The starting design was an antibody Fv modelled against the protein component of ribonuclease P from Eubacteriales.

Target: MNSSETLKLNKDFKRLYYRGKCAVSHTVVIYVQKNRTGRNRIGLTCGKAVGKAFLRNRAKRLMRESYRTLSPDIKKGYDIVIIARSAIREKKCGDVLKDLRFAMGKLDMLL

Starting design: VH: EVKLQESGAELVKPGASVKLSCKASGYISRLPEVDWVKQRPGQGLEWIGNIDTLLGGINYNEKFKNKATLTVDTSSSTAYMQLSSLTSDDSAVYYCAREDLFSSDYFSNGLAFWGQGTSVTVSS VL: DIVMTQSQKFMSTSVGDRVSITCKASQNIGNYLSWYQQKPGKSPKPLIYWASSRHTGVPDRFTGSRSGTDFTLTISNVQSEDLADYFCEQGYDVVSTFGAGTKLELK

Co-folded model of the target and the binder:
Amino acid sequence: MNSSETLKLNKDFKRLYYRGKCAVSHTVVIYVQKNRTGRNRIGLTCGKAVGKAFLRNRAKRLMRESYRTLSPDIKKGYDIVIIARSAIREKKCGDVLKDLRFAMGKLDMLL
Amino acid sequence: EVKLQESGAELVKPGASVKLSCKASGYISRLPEVDWVKQRPGQGLEWIGNIDTLLGGINYNEKFKNKATLTVDTSSSTAYMQLSSLTSDDSAVYYCAREDLFSSDYFSNGLAFWGQGTSVTVSS
Amino acid sequence: DIVMTQSQKFMSTSVGDRVSITCKASQNIGNYLSWYQQKPGKSPKPLIYWASSRHTGVPDRFTGSRSGTDFTLTISNVQSEDLADYFCEQGYDVVSTFGAGTKLELK
């Protein structure tokens, strides 16, 4: 993802957590909120509950790959944060993609 | 206001149990993790465990897995820790804490938010 | 468990001095190290994360650095309000561990 597609500012994360629409799945939780830019801005993160540093890095990689695969099917003009849950440490990219599609569908984010 | 509010001080007898609470407010109330930390007087900090507040897993420090039980009430944004079979070694200040999951550039931001601590005193 | 060693239990200093507090990890933990300040009767305050990044509101006189498994918190131009206990923490493992702390005192 290039820098214009990345959610960068702490205030943007905070706004999303505070006011964004939320969907929970087995491996990820997402927060979405419409923005004014016409483009999607994506934040990927996880906490220590996912596991050791290696597993946290793997989780972010799985989410990034899943998002890239799904992104052509996602509505534009949204700020999106994807947070890994602990269950992700035992899952593969296909599982995470399925969960991400499910969560996006719940929030009416699919084209 | 971003805040972690812990329950009040506890004075308890050996062998009893106590249930401590930690209520989050502000945007951190919607983040998926709460950590618990023990500090005995004049001693360092010990990590007890964390809980995924969105129905995810619990991780315990093995030292505490038979002492502490972590739960959460998502409707009130309140995390709980029950300490059982209390002994004098359990007399300590107990903190809840949370990471601030605001950056994709870092895999962990450390414990950015701390409650004020709950003092537990176990005496006969 | 990963052992975090702060070999200096106490350090004496004067206002205006430069001090360095050290923390050594028992294994490679990358940059997954945080520093906290704690004053009597207060909860820990976050200072540094990711070995060298300052938390919001932390003065520039606090800097963190890493050389392999050796981590250093440096306080330049020490102020009286900097007198506190300082703890390191590794966040590399699920089970976090803390150093025993270094108490910074005035001479």
């Amino acid at each position: 993802m290039n820098s214009s597609e990345t959610l960068k500012l702490n205030k943007d994360f905070k706004r999303l957590y505070y006011r964004g629409k939320c969907a929970v799945s087995h491996t990820v939780v997402i927060y979405v909120q419409k923005n004014r830019t016409g483009r999607n801005r994506i934040g990927l993160t996880c906490g220590k509950a996912v596991g050791k540093a290696f597993l946290r890095n793997r989780a972010k990689r799985l989410m990034r790959e899943s998002y890239r695969t799904l992104s052509p099917d996602i509505k534009k003009g949204y700020d999106i944060v994807i947070i890994a849950r602990s269950a992700i440490r035992e899952k593969k990219c296909g599982d995470v993609l399925k969960d991400l599609r499910f969560a996006m569908g719940k929030l009416d984010m699919l084209l | 206001e971003v805040k972690l509010q812990e329950s009040g001080a506890e004075l308890v007898k050996p062998g009893a149990s106590v249930k401590l609470s930690c209520k989050a407010s502000g945007y951190i109330s919607r983040l998926p993790e709460v950590d618990w930390v023990k500090q005995r007087p004049g001693q360092g900090l010990e990590w007890i465990g964390n809980i995924d507040t969105l129905l995810g897993g619990i991780n315990y420090n093995e030292k505490f897995k038979n002492k502490a039980t972590l739960t959460v009430d998502t409707s009130s944004s309140t995390a709980y820790m029950q300490l059982s079979s209390l002994t004098s070694d359990d007399s300590a200040v107990y903190y809840c804490a949370r990471e601030d999951l605001f950056s994709s550039d870092y895999f962990s931001n450390g414990l950015a938010f701390w409650g004020q601590g709950t003092s537990v005193t176990v005496s006969s | 468990d990963i052992v975090m060693t702060q070999s200096q239990k106490f350090m004496s200093t004067s206002v205006g001095d430069r001090v360095s507090i050290t923390c050594k990890a028992s294994q490679n933990i990358g940059n997954y190290l945080s520093w906290y300040q704690q004053k009597p009767g207060k909860s820990p305050k976050p200072l540094i994360y990711w070995a060298s990044s300052r938390h919001t509101g932390v003065p520039d006189r606090f800097t963190g650095s890493r050389s392999g498994t050796d981590f250093t918190l440096t306080i330049s131009n020490v102020q009286s309000e900097d007198l506190a206990d300082y703890f390191c923490e590794q966040g590399y493992d699920v089970v976090s561990t803390f150093g025993a702390g270094t108490k910074l005192e005035l001479k």

Antibody residues carry HC or LC for the heavy or light chain, numbered sequentially along each, and unprefixed residues belong to the target. All structures and outcomes here came from a prediction model, and real binding may differ.

The first heavy-chain loop lay against the helix bearing K14, Y17 and Y18. The second met R85, forming a salt bridge through HC D52, and the third reached F13, L44 and K60. The light chain covered K48, K52, A53 and R56.

## Round 1: HC L31I, HC G57D, LC V95P

Before these mutations, HC L31 packed on Y17, the HC G57 backbone hydrogen-bonded to S86, and LC V95 had no steady contact. The prediction came out about level, so the starting design remained the baseline.

HC I31 still packed on Y17, as might be expected of a similar hydrophobic side chain. HC D57 formed a salt bridge with R85 and a hydrogen bond to S86, while LC P95 stayed uninvolved. Two backbone hydrogen bonds disappeared elsewhere, perhaps offsetting the gains.

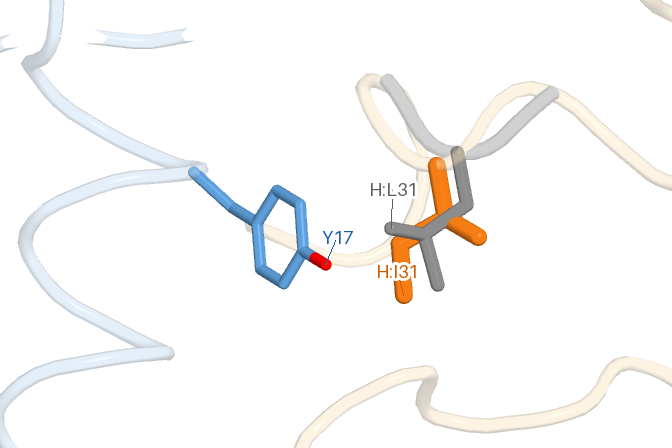
HC L31I beside Y17, with the old side chain gray, the new one orange and target residues blue. Each close-up shows one of several predicted models, with close polar atoms joined by dashes; the description keeps to bonds found in a majority of the models.

## Round 2: HC L31P, HC L54H, HC S103H

HC L31 rested on Y17, HC L54 packed on V29 and bonded to R85 through its backbone, and HC S103 grazed F13, L44, T45 and K60. With all three replaced, the design fell far behind in the prediction.

The model could not place the antibody confidently, leaving no contacts to interpret. Proline may have distorted the first loop, but either histidine could also have been responsible.

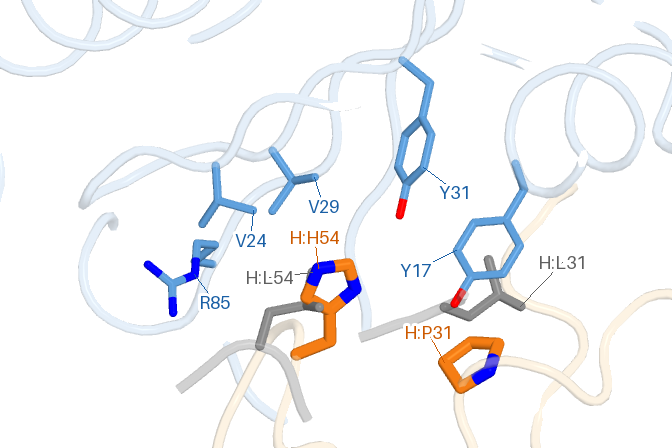
HC L54H and HC L31P with Y17, V24, V29, Y31 and R85.

## Round 3: HC Y27F, HC L111F, LC G91V

HC Y27 lay across K14, Y17 and Y18, HC L111 had no lasting contact, and the LC G91 backbone hydrogen-bonded to R56. The modelled interaction got stronger, and all three mutations entered the baseline.

HC F27 kept the same partners without the hydroxyl, and LC V91 preserved the backbone bond. HC F111 now packed on K48, whose long hydrocarbon stem suits an aromatic ring, and HC L101 gained C46 and I83. Extra nonpolar packing plausibly helped, though no single mutation could be credited.

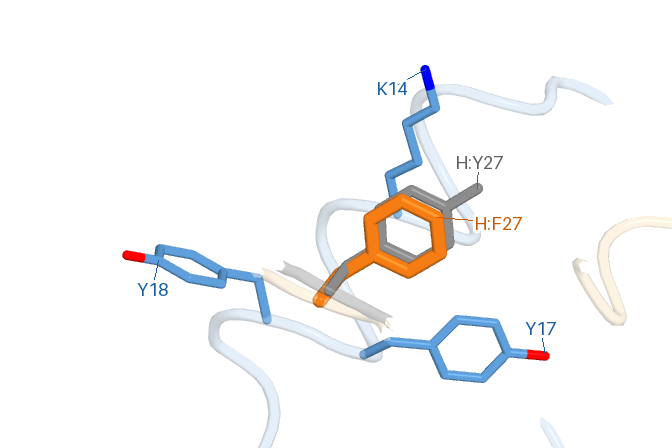
HC Y27F with K14, Y17 and Y18.

## Round 4: HC L101H, LC S96E

HC L101 packed on Y17, C46 and I83, with a backbone hydrogen bond to Y17, while LC S96 only brushed K48. This pair came out behind in the prediction.

LC E96 made a salt bridge with K48, as did HC E33. However, HC H101 retained only the packing on Y17. The new charge pairs apparently could not make up for a more polar residue in a hydrophobic spot, although the glutamate may have had its own cost.

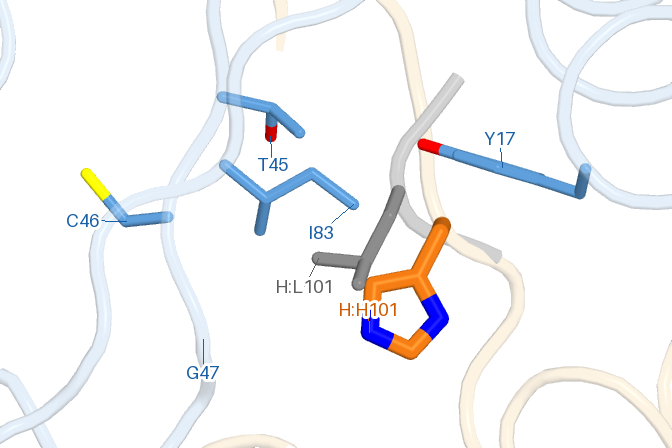
HC L101H with Y17, T45, C46, G47 and I83.

## Round 5: HC E33P

In the baseline, HC E33 packed against A49. Swapping it for proline weakened the modelled interaction.

HC P33 made no steady contact. The mutation also removed a negative charge near K48 and put a second proline directly after HC P32, either of which could have hurt.

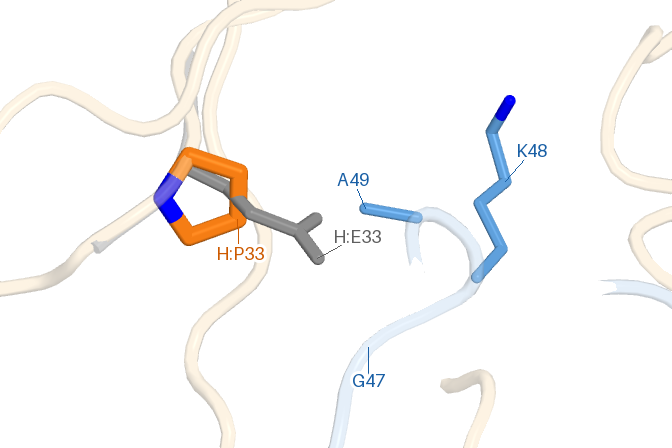
HC E33P with G47, K48 and A49.

## Round 6: HC L101M

This mutation changed only the leucine lying among Y17, C46 and I83. The prediction was essentially unchanged, and the baseline kept leucine.

HC M101 held the backbone bond and the packing on Y17 and C46, trading I83 for G47. A flexible hydrophobic side chain of similar size seemed an adequate substitute.

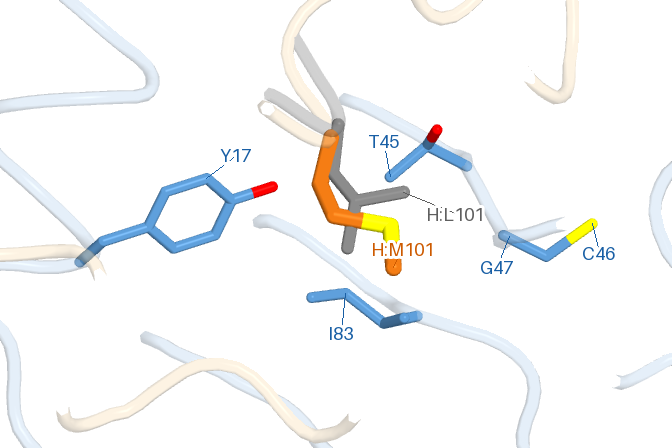
HC L101M with Y17, T45, C46, G47 and I83.

## Round 7: HC F27Y, HC I28T, HC L54F

HC F27 covered K14, Y17 and Y18, HC I28 had no consistent partner, and HC L54 sat on V24 and V29. Together, the replacements left the design behind the baseline in the prediction.

All three positions kept their previous contact patterns. Elsewhere, K48 lost its packing with HC W47 and gained a hydrogen bond from LC S96. These small shifts did not clearly explain the decline.

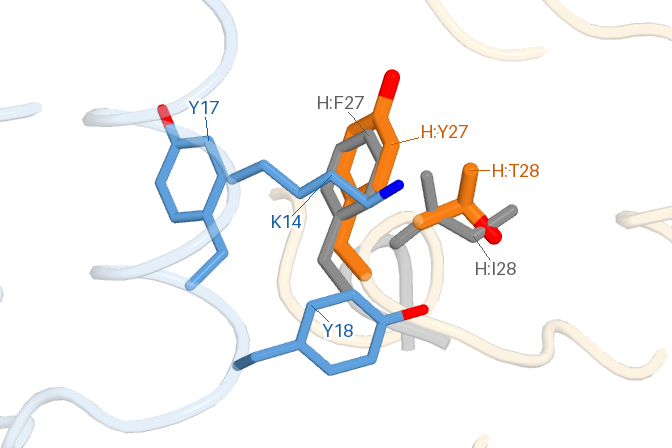
HC F27Y and HC I28T with K14, Y17 and Y18.

## Round 8: HC S104H

The small HC S104 was tucked against G43 and L44. With histidine there, the modelled interaction got neither stronger nor weaker, and the baseline stood.

HC H104 had no steady contact, and neighbouring HC S103 lost its backbone bond to T45. This part of the loop appeared to contribute little.

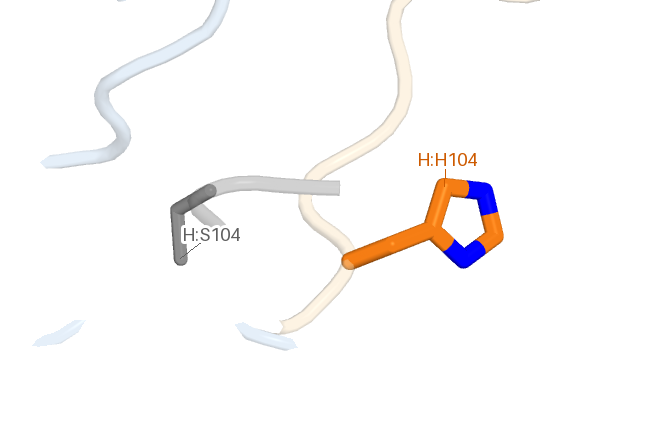
HC S104H, with the old binder laid onto the new pose and no target residue near enough to draw.

## Round 9: HC L31Y, HC N50L, HC L101N

Both leucines packed on Y17, with HC L101 also reaching C46 and I83, whereas HC N50 skimmed K48 and A49. The modelled interaction got weaker.

HC L50 picked up packing on K48, but neither HC Y31 nor HC N101 held a steady contact. Losing both leucines around Y17 was the likeliest cause, with tyrosine perhaps too bulky and asparagine too polar.

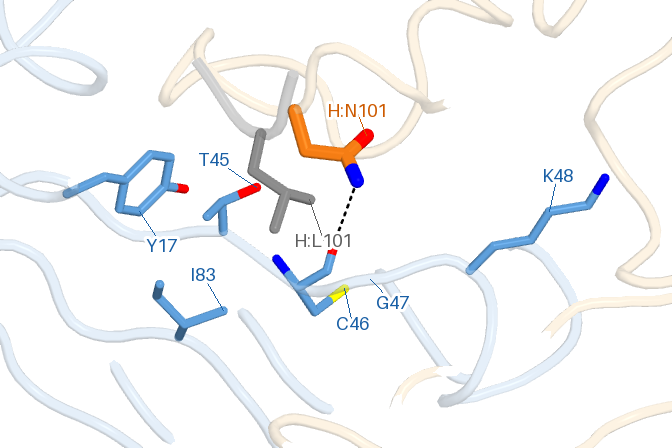
HC L101N with Y17, T45, C46, G47, K48 and I83.

## Round 10: HC R30N, HC E99L, LC V91Y

HC R30 hydrogen-bonded to the backbones of Y17, Y18 and G20 and also engaged Y31. HC E99 bonded to the K48 backbone, and the LC V91 backbone to R56. In the prediction, this variant landed far behind.

HC N30 kept only the bond to Y17, HC L99 packed on K48 in place of the hydrogen bond, and LC Y91 still bonded to R56. HC L101 also lost C46 and I83. Arginine can reach several carbonyls at the end of a helix, which the shorter asparagine cannot, so that loss probably contributed.

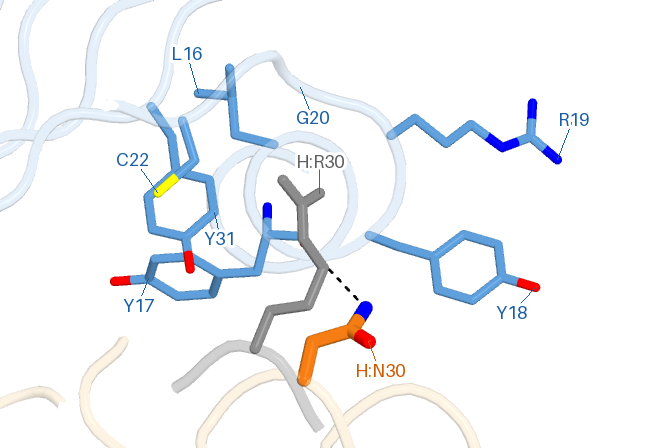
HC R30N with L16, Y17, Y18, R19, G20, C22 and Y31.

## Round 11: HC L55G

HC L55 leaned on R85, and this mutation removed its side chain entirely. The design came out ahead in the prediction and became the baseline.

HC G55 hardly met R85, but HC L54 regained its backbone bond to that arginine. HC L31 added packing on Y31, and HC E33 bonded to the G47 backbone. Less bulk or a more flexible backbone may have let the neighbouring residues settle better.

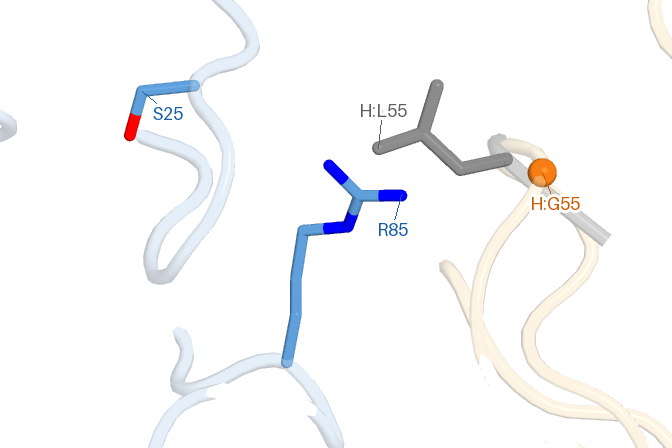
HC L55G with S25 and R85.

## Round 12: HC F27Y, HC L31N, HC F111N

HC F27 packed on K14, Y17 and Y18, HC L31 on Y17 and Y31, and HC F111 by now only lightly on K48. The modelled interaction got much weaker.

HC Y27 kept its partners, but neither asparagine made a steady contact. HC R30 also lost its bond to Y18, and HC L101 its packing on C46. Stripping out hydrophobic side chains, especially beside the target's tyrosines, likely loosened the fit.

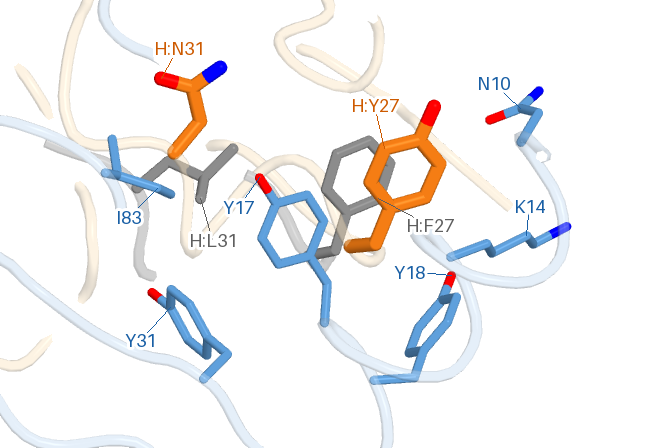
HC F27Y and HC L31N with N10, K14, Y17, Y18, Y31 and I83.

## Round 13: HC E33D, HC S108G

HC E33 packed on G47 and A49 and bonded to the G47 backbone, while HC S108 rested on R56. Shortening both strengthened the modelled interaction, and the pair joined the baseline.

HC D33 kept its charge and the A49 contact, and HC G108 just grazed C46, K48 and R56. Hydrogen bonds appeared between the HC S103 backbone and T45, and between LC T56 and N10. The mutated residues themselves lost contact, so the benefit may have come from the loops reseating.

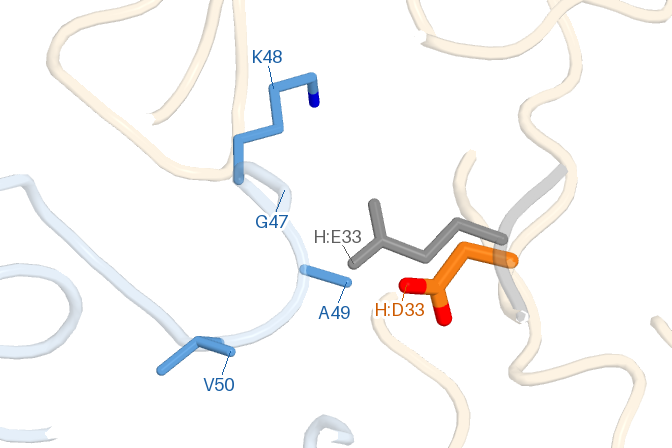
HC E33D with G47, K48, A49 and V50.

## Round 14: HC F27L, HC G55V, HC F111W

HC F27 spanned K14, Y17 and Y18, HC G55 scarcely reached R85, and HC F111 packed on K48. The mutated design trailed far behind in the prediction.

HC L27 lost Y17, while HC V55 put bulk back against R85. HC W111 still packed on K48, but that lysine lost both its salt bridge with HC D35 and its packing with HC W47. The larger ring may have crowded the site, though all three mutations remained suspects.

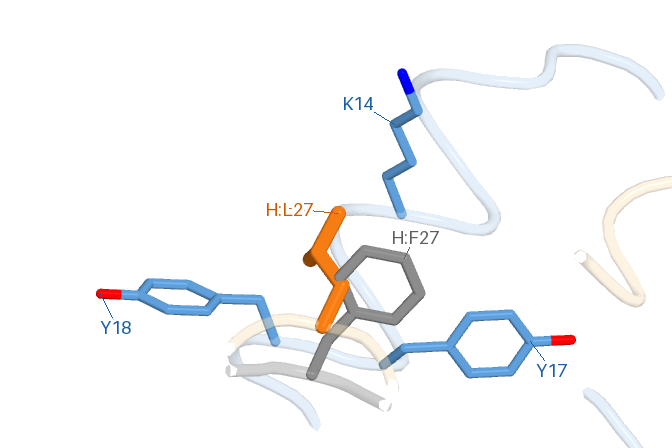
HC F27L with K14, Y17 and Y18.

## What this target wants

The best design came from round 13 and finished far ahead of the start in the prediction, with a confidently modelled interface. It carried HC Y27F, HC E33D, HC L55G, HC S108G, HC L111F and LC G91V.

Final design: VH: EVKLQESGAELVKPGASVKLSCKASGFISRLPDVDWVKQRPGQGLEWIGNIDTLGGGINYNEKFKNKATLTVDTSSSTAYMQLSSLTSDDSAVYYCAREDLFSSDYFGNGFAFWGQGTSVTVSS VL: DIVMTQSQKFMSTSVGDRVSITCKASQNIGNYLSWYQQKPGKSPKPLIYWASSRHTGVPDRFTGSRSGTDFTLTISNVQSEDLADYFCEQVYDVVSTFGAGTKLELK

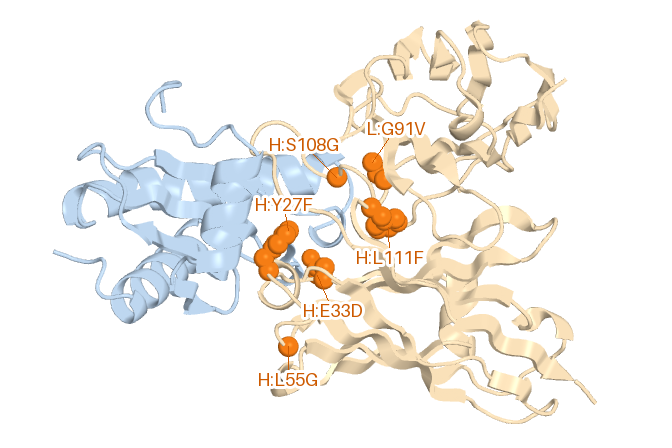
The final complex, with the target pale blue, the binder pale orange and side chains that differ from the start as orange spheres.

The predictions favored hydrophobic cover around Y17: phenylalanine at HC 27, leucine or isoleucine at HC 31, and leucine or methionine at HC 101. Beside these, HC R30 tied down the backbone at the helix end.

K48 was best served by a mix of charge and packing, with a salt bridge from HC D35, a backbone contact from HC E99, and nonpolar surface from HC W47, HC F111 and LC V91. Near R85, the model favored HC D52 and HC L54 with glycine at HC 55. Aspartate at HC 33 and glycine at HC 108 did well as a pair, while HC F107 and the light chain's third loop held the helix around R56.

The predictions argued against proline at HC 33 and, less directly because those mutations came in groups, against polar residues at HC 31 or HC 101, a shorter side chain at HC 30 and added bulk at HC 55. Extra salt bridges were no guarantee of a stronger modelled interaction.